# Refining a minibinder against a baseplate J/gp47 family protein

The binder covers a surface where the exposed edge of a β-strand runs beside a helix rich in leucine and valine, with charged loops around the rim. This surface belongs to the target, a baseplate J/gp47 family protein from Gammaproteobacteria.

Target sequence: EVVLTVLSREGDGTAEKDLLDVVEKALNSENVRPVADRLTVRSAEIIPYRVEATIFLYPGPEAEPVMAAAKASLQNYIASQTRLGRDIRRSAIFAALHVEGVQRVELASPLADVVLNKTQAASCTQWSVTNGGTDE

Starting binder, 66 residues: DSEEERERRRLLRMIIRVLRAIAQAAREGDYERLYALLRKLEMLFQMLAEEEGGAADYEIYIQLVQ

Predicted starting complex, target first:
């Protein structure tokens, strides 16, 4: 048996069910079956997670550019991890948020790393980055 | 029968042919061809999604299960 796991990089990562149903039905109705071999096409299992973080900035220049840079960096990380079998690591989130001007990061969510196998992908359902103020 | 519907059917026929070739390559143990076919399948899925008004990028993982 051959199993194909499909991830869409749009939406929550779920491949469109109508598309997969049509392909699978066409495969089965045309009897594409070598002896003992069968082919199944399915969508990846999507594991949701949230990012909730507070960052503290060094005193000094305007906070808005630092906040924007941290948010952009986090969004890039989230997008880069939307792939089959790509873990979400708390340490990587800290690193993404710790852009120039950031004193420290507090991460409320996820509480633990999200560890995945090749048939799974993570989907960030919400993220927030809050300015906690300044600290030295 | 619109041109969009004809192209969709053409893409589906190409997808079915590639899936048949994947099954054959897996049966023969031709892993180099199998991986090439998987890349082609990803492209075809993307083309089909684009015909439906969206741009989607797909990743496919294959398992050979006894």
């Amino acid at each position: 048996e051959v199993v194909l796991t499909v991830l869409s990089r749009e939406g929550d990562g779920t491949a469109e069910k109508d598309l997969l149903d049509v392909v699978e039905k066409a495969l089965n109705s045309e009897n594409v079956r070598p002896v003992a071999d069968r082919l199944t096409v399915r969508s990846a299992e999507i594991i949701p997670y949230r990012v909730e973080a507070t960052i503290f900035l060094y005193p000094g220049p305007e906070a808005e550019p630092v906040m924007a840079a941290a948010k952009a960096s986090l969004q890039n990380y989230i997008a880069s991890q939307t792939r089959l079998g790509r873990d979400i690591r708390r340490s990587a989130i800290f690193a993404a948020l710790h852009v120039e001007g950031v004193q420290r990061v507090e991460l409320a969510s996820p509480l633990a790393d999200v560890v995945l196998n090749k048939t799974q992908a993570a989907s960030c359902t919400q993220w927030s980055v809050t300015n906690g103020g300044t600290d030295e | 029968d619109s041109e969009e519907e004809r192209e969709r059917r053409r893409l589906l026929r190409m997808i079915i042919r590639v899936l048949r070739a994947i099954a054959q390559a897996a049966r023969e143990g031709d892993y180099e061809r199998l991986y090439a076919l998987l890349r082609k399948l990803e492209m075809l899925f993307q083309m089909l999604a684009e015909e439906e008004g969206g741009a989607a990028d797909y990743e496919i993982y294959i398992q050979l299960v006894q």

The binder's C-terminal strand pairs with the target's edge strand, forming backbone hydrogen bonds from binder Glu59, Tyr61, Gln63 and Val65 to target Leu7, Thr5, Val3 and Glu1. Two binder helices cover the adjoining hydrophobic patch.

All structures here are predicted, and every effect on binding is a computed judgment of the modelled interface, not a measurement. Each variant is made from, and compared with, the best design so far, called the template. Mutations always refer to the binder.

## 1. Leu19Val

Binder Leu19, in the first helix, rests against target Leu27 and Leu39. The predicted verdict on Leu19Val is essentially unchanged binding.

Valine reaches the same two leucines, which may be why the shorter side chain is tolerated. The salt bridge from binder Arg20 to target Glu30 disappears at no evident net cost. The starting design remains the template.

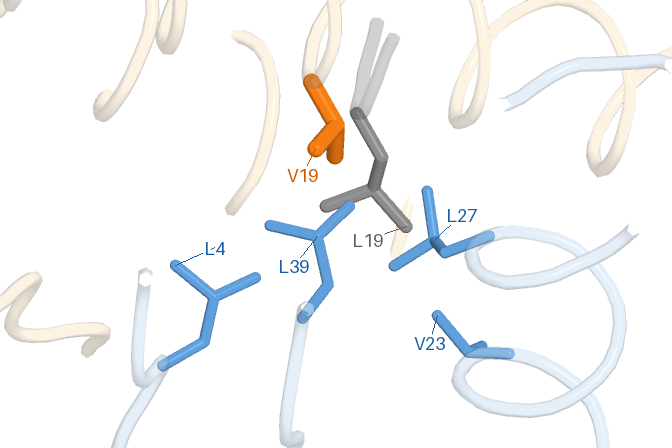
Leu19Val beside target Leu4, Val23, Leu27 and Leu39, with the old side chain in gray, the new one in orange and target residues in blue. Each close-up shows one of several predicted models, with close polar atoms joined by dashes; the text goes by what most predictions agree on, which may be fewer bonds.

## 2. Leu19Met

Methionine offers a longer, unbranched chain where binder Leu19 meets target Leu27 and Leu39. The Leu19Met variant is predicted to bind the target worse.

The complex is too uncertain for its contacts to be read. Methionine is hydrophobic too, so its shape or flexibility may be the difficulty. Leucine stays.

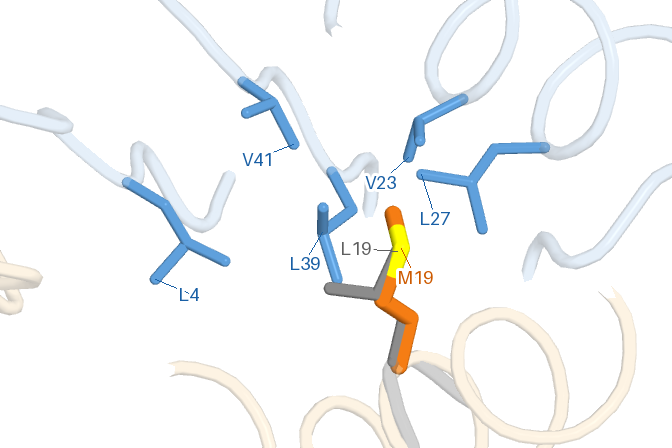
Leu19Met laid onto the template's pose, among target Leu4, Val23, Leu27, Leu39 and Val41.

## 3. Leu12Phe

Binder Leu12 reaches from the first helix to target Val22, and phenylalanine puts an aromatic ring there. For mutant Leu12Phe, predicted target binding is diminished.

No reliable bound arrangement emerges. A rigid ring may be too bulky where these two helices meet, and the mutation is dropped.

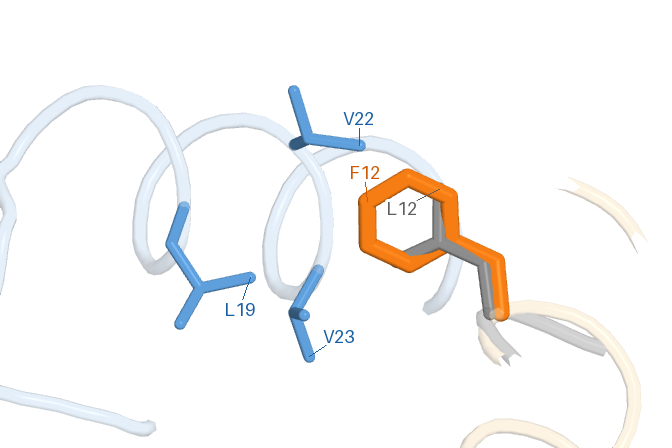
Leu12Phe superimposed on the template's pose, near target Leu19, Val22 and Val23.

## 4. Phe45Tyr

Binder Phe45, in the second helix, contacts target Val6. Tyrosine adds a hydroxyl to the tip of its ring. With Phe45Tyr, modelled binding weakens.

The binder's placement becomes uncertain. A buried hydroxyl needs a hydrogen-bond partner to make up for the water it loses, and this nonpolar patch probably offers none. The template keeps phenylalanine.

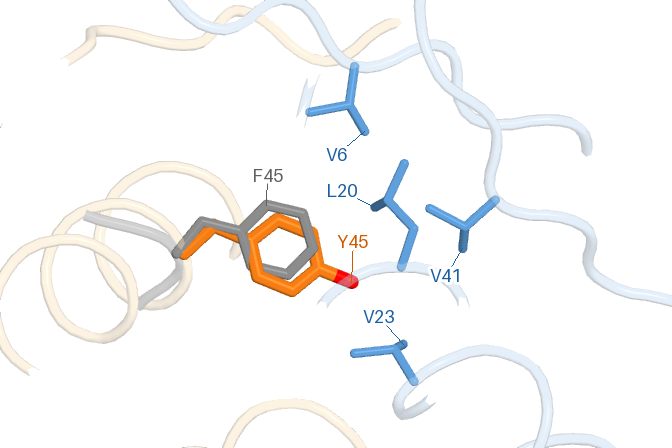
Phe45Tyr laid onto the template's pose, with target Val6, Leu20, Val23 and Val41.

## 5. Glu59Tyr

Glu59, on the binder's strand, pairs its backbone with target Leu7 and forms salt bridges with target Arg9 and Arg83. It also touches target Leu84 and hydrogen-bonds to that residue's backbone. The Glu59Tyr variant's predicted affinity probably sinks below the template's.

The model yields no trustworthy contacts. A large, neutral ring plausibly cannot reproduce glutamate's polar interactions, and glutamate is retained.

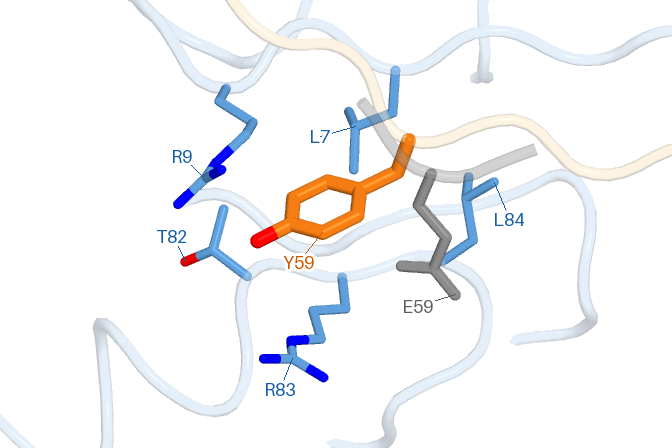
Glu59Tyr with target Leu7, Arg9, Arg83 and Leu84.

## 6. Ile16Tyr

Binder Ile16, in the first helix, lies against target Ala26 and Leu27. As for Ile16Tyr, the binder is expected to end up binding worse.

The prediction does not settle on a dependable complex. Tyrosine's broad, stiff ring may fit poorly against the end of the target helix. The template is unchanged.

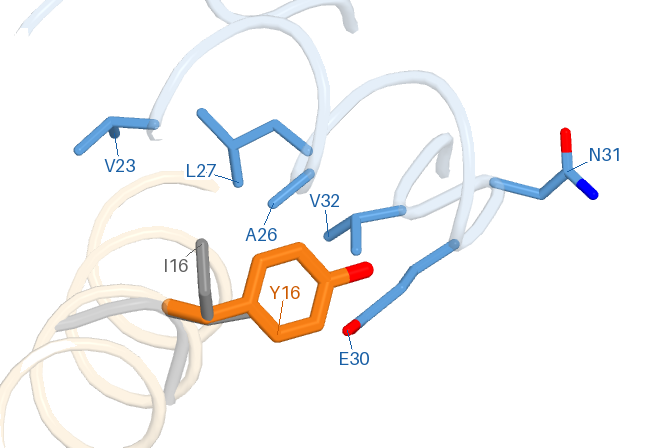
Ile16Tyr superimposed on the template's pose, near target Ala26, Leu27, Glu30 and Val32.

## 7. Glu59Leu

Leucine is close to glutamate in size but lacks the carboxylate with which binder Glu59 engages target Arg9 and Arg83. The computed verdict on Glu59Leu is reduced binding.

Its contacts cannot be assigned with confidence. Since both leucine and tyrosine fall short, lost polar chemistry seems a likelier cause than bulk alone. Glutamate stays.

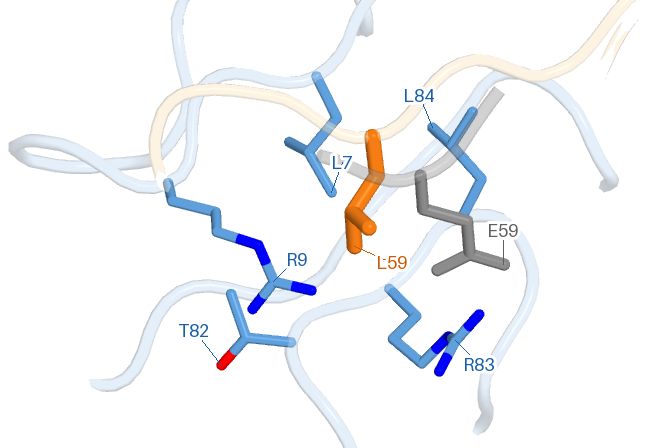
Glu59Leu beside target Leu7, Arg9, Arg83 and Leu84.

## 8. Asp57Ser

Binder Asp57 sits in the loop leading into the strand. It leans on target Arg9, forming both a salt bridge and a backbone-to-backbone hydrogen bond with it. The Asp57Ser variant is predicted to bind the target better.

Serine keeps only the backbone bond, so the contacts do not explain the gain. An exposed salt bridge often contributes little, and serine may suit the loop's shape better. This variant becomes the template.

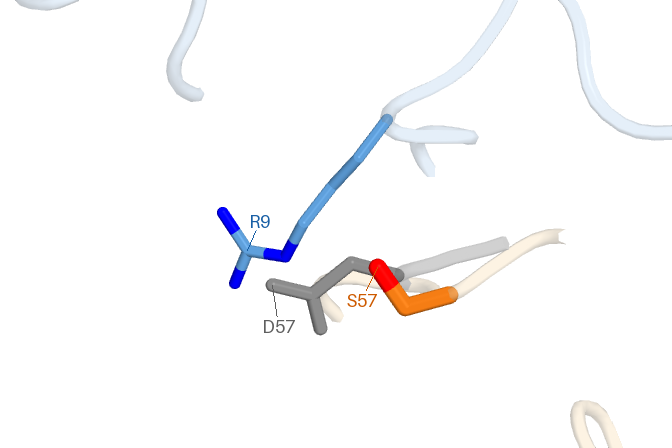
Asp57Ser next to target Arg9.

## 9. Tyr58Arg

In the new template, binder Tyr58 begins the strand and touches target Val6, Ser8, Ala15 and Leu19. For mutant Tyr58Arg, predicted target binding is greatly diminished.

No convincing bound structure remains. The ring spans the target's strand and helix, and arginine probably fills that space poorly while bringing a charge into mostly nonpolar surroundings. Tyrosine is kept.

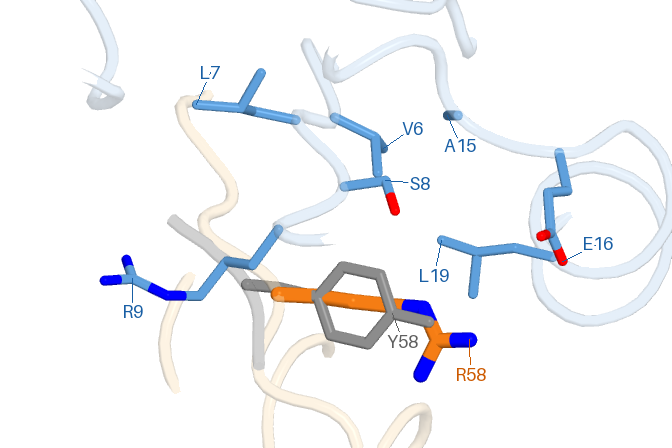
Tyr58Arg among target Val6, Ser8, Ala15, Glu16 and Leu19.

## 10. Ile15Leu

Binder Ile15, in the first helix, contacts target Val23. Leucine has the same atoms, branched differently. With Ile15Leu, computed binding weakens.

Leucine still touches target Val23, binder Phe45 now reaches that residue too, and binder Arg20 gains a contact with target Val35. These additions leave the decline unexplained, a reminder that more contacts need not mean a better fit. Isoleucine stays.

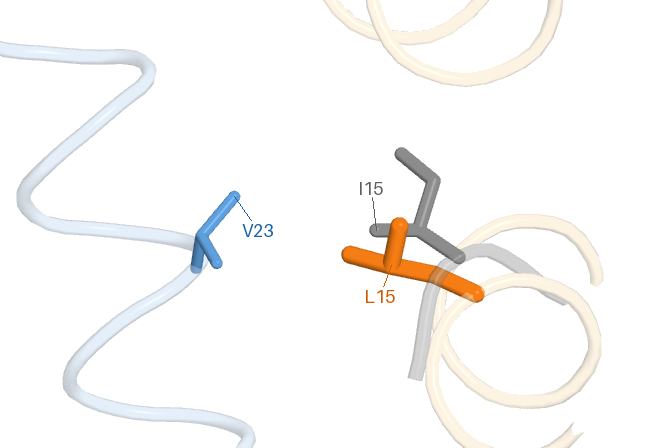
Ile15Leu against target Val23.

## 11. Leu19Tyr

Tyrosine brings a ring and a hydroxyl to where binder Leu19 meets target Leu27 and Leu39. The Leu19Tyr variant's modelled affinity probably falls below the template's.

The binding geometry is unresolved. With valine tolerated and both methionine and tyrosine disfavored, this position appears to prefer a compact, branched hydrophobic residue. Leucine is retained.

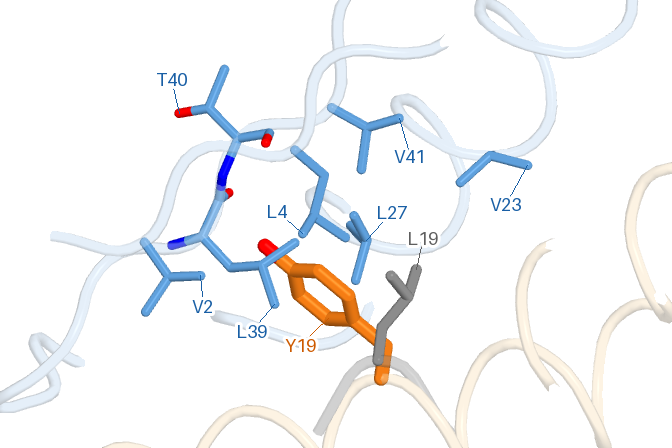
Leu19Tyr laid onto the template's pose, with target Leu4, Val23, Leu27, Leu39 and Val41.

## 12. Arg20Asn

Binder Arg20, in the first helix, forms a salt bridge with target Glu30 and hydrogen-bonds to its backbone. As for Arg20Asn, the binder ends up with weaker predicted binding.

Asparagine only grazes target Arg33, Pro34 and Val35, while binder Val65 picks up a contact with target Glu1. Leu19Val loses the same salt bridge without evident harm, so arginine's reach may matter more than that charge pair. The mutation is set aside.

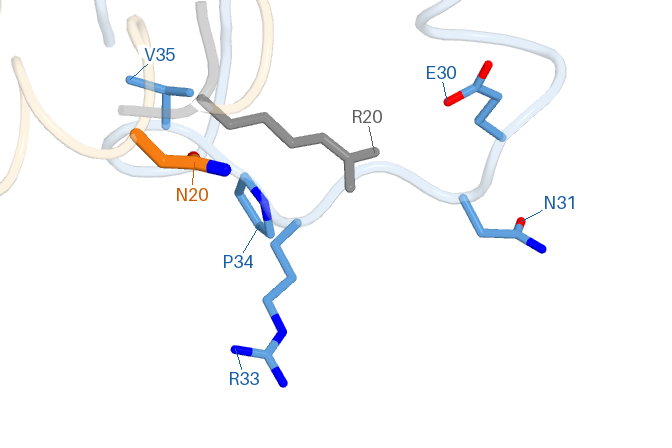
Arg20Asn near target Glu30, Arg33, Pro34 and Val35.

## 13. Ser57Leu

Binder Ser57 holds target Arg9 through a backbone hydrogen bond alone. The Ser57Leu variant is expected to bind the target far worse.

The model cannot place the binder reliably. Serine and aspartate are both small, polar and comfortable in turns, so leucine may disturb the loop that lines up the strand. Serine stays.

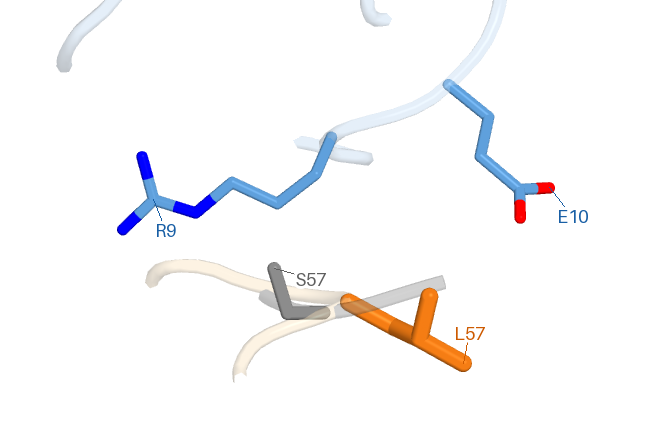
Ser57Leu beside target Arg9 and Glu10.

## 14. Glu52Met

Binder Glu52, in the second helix, has no consistent partner in the template. In the starting design it lies near the like charge of target Glu16. For mutant Glu52Met, predicted target binding is greatly enhanced.

Methionine settles against target Asp18, Leu19 and Val22. Binder Leu12 also gains target Ala26 and binder Ile60 gains target Val6, while binder Ala56 loses target Glu10. The mutation probably helps both by extending hydrophobic coverage of the target helix and by removing a negative charge from an acidic neighborhood. It joins Asp57Ser in the template.

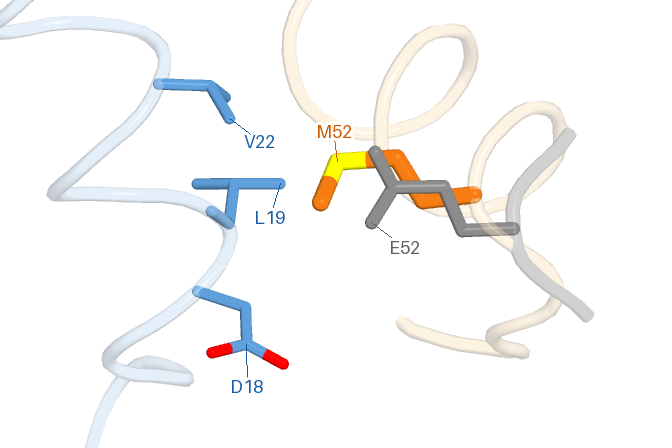
Glu52Met with target Asp18, Leu19 and Val22.

## 15. Ile16Arg

Binder Ile16 now touches target Ala26, Leu27 and Glu30. The Ile16Arg variant's computed affinity probably rises above the template's.

Arginine lies along target Leu27 and Val32, with no salt bridge in the model. Binder Leu19 trades target Leu27 for target Leu4 and Val35, binder Arg20 also reaches Val35, and binder Phe45 loses target Leu19. Unlike tyrosine's ring, arginine's flexible stem may follow the nonpolar surface while leaving its charged tip in water. The mutation is carried forward.

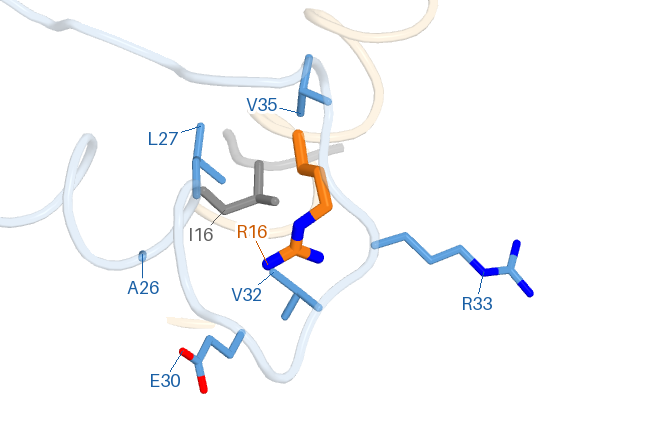
Ile16Arg among target Ala26, Leu27, Glu30, Val32 and Val35.

## 16. Val65Lys

Binder Val65, at the end of the strand, touches target Glu1 and pairs with its backbone. With Val65Lys, predicted binding holds about steady.

Lysine keeps both interactions and adds a contact with target Val3, but forms no salt bridge. This end of the strand is probably exposed enough that the side chain matters little. The template keeps valine.

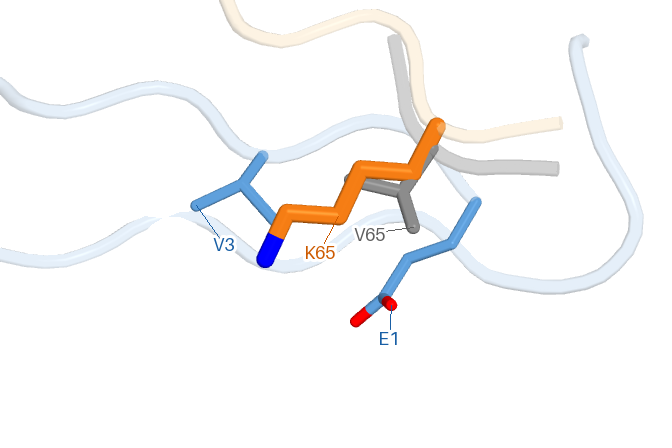
Val65Lys next to target Glu1 and Val3.

## 17. Ile60Lys

Binder Ile60 points from the strand toward target Leu4 and Val6. The Ile60Lys variant's predicted affinity probably sinks far below the template's.

No dependable interface is modelled. Lysine would likely bury an unpaired charge in the hydrophobic center of the site, with little room to reach water. Isoleucine stays.

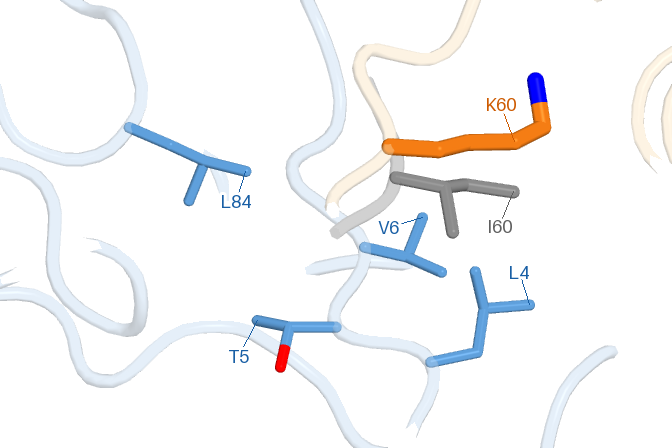
Ile60Lys with target Leu4, Thr5, Val6 and Leu84.

## 18. Glu59Ile

In this template, binder Glu59 pairs with the backbone of target Leu7, touches target Arg83 and Leu84, and hydrogen-bonds to the Leu84 backbone. As for Glu59Ile, the binder is predicted to end up binding far worse.

The complex becomes uncertain, even though isoleucine generally favors strands. The earlier salt bridges are already absent from the template, so glutamate's value may lie in its bond to target Leu84 or its general fit to a positively charged neighborhood. The mutation is not kept.

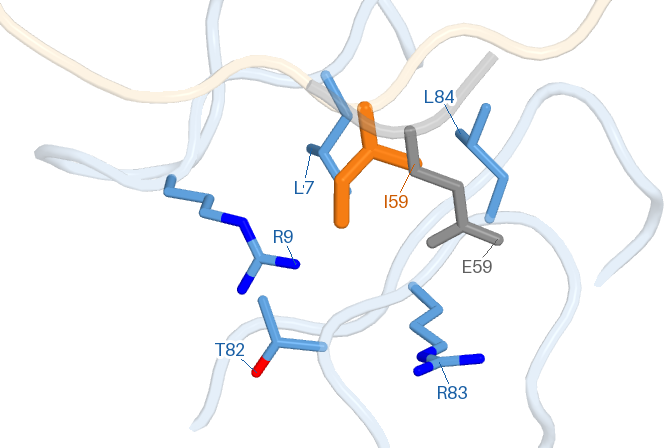
Glu59Ile near target Leu7, Arg9, Arg83 and Leu84.

## The resulting design

The best design is Glu52Met/Asp57Ser/Ile16Arg. It is predicted to bind far better than the starting design, and its interface is modelled with confidence.

Final sequence: DSEEERERRRLLRMIRRVLRAIAQAAREGDYERLYALLRKLEMLFQMLAEEMGGAASYEIYIQLVQ

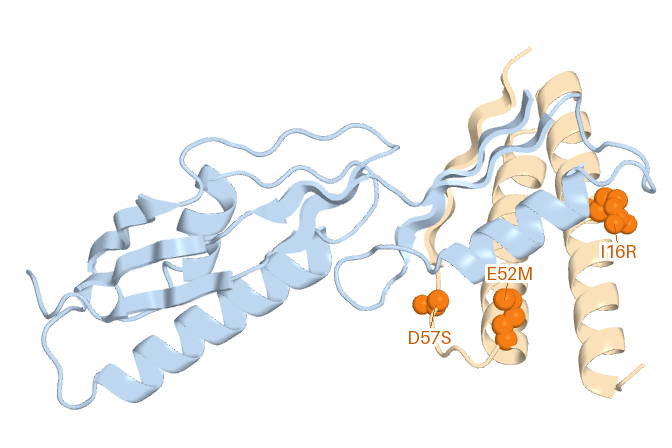
The whole final complex, with the target in pale blue, the binder in pale orange and the side chains of Ile16Arg, Glu52Met and Asp57Ser as orange spheres.

## What this target wants from a binder

The predictions favor a binder that pairs with the target's edge strand through the backbone of positions 59, 61, 63 and 65. Between these, binder Tyr58, Ile60, Ile62 and Leu64 cover target Val6, Leu4 and Val2. Glutamate at binder position 59 outperforms every replacement tried, serine does best at loop position 57, and position 65 accepts valine or lysine.

On the binder's helices, the predictions favor leucine at 12, isoleucine at 15, a compact branched residue at 19 and phenylalanine at 45. Methionine at 52, against the target helix, brings the largest predicted gain. Arginine suits 16 and 20, where a long side chain can reach target Val32 and Val35.

The predictions argue against aromatic rings at binder positions 12, 16 and 19, methionine at 19, a short polar residue at 20, a hydroxyl on the ring at 45, bulky nonpolar residues at 57 and 59, and positive charge at 58 or 60.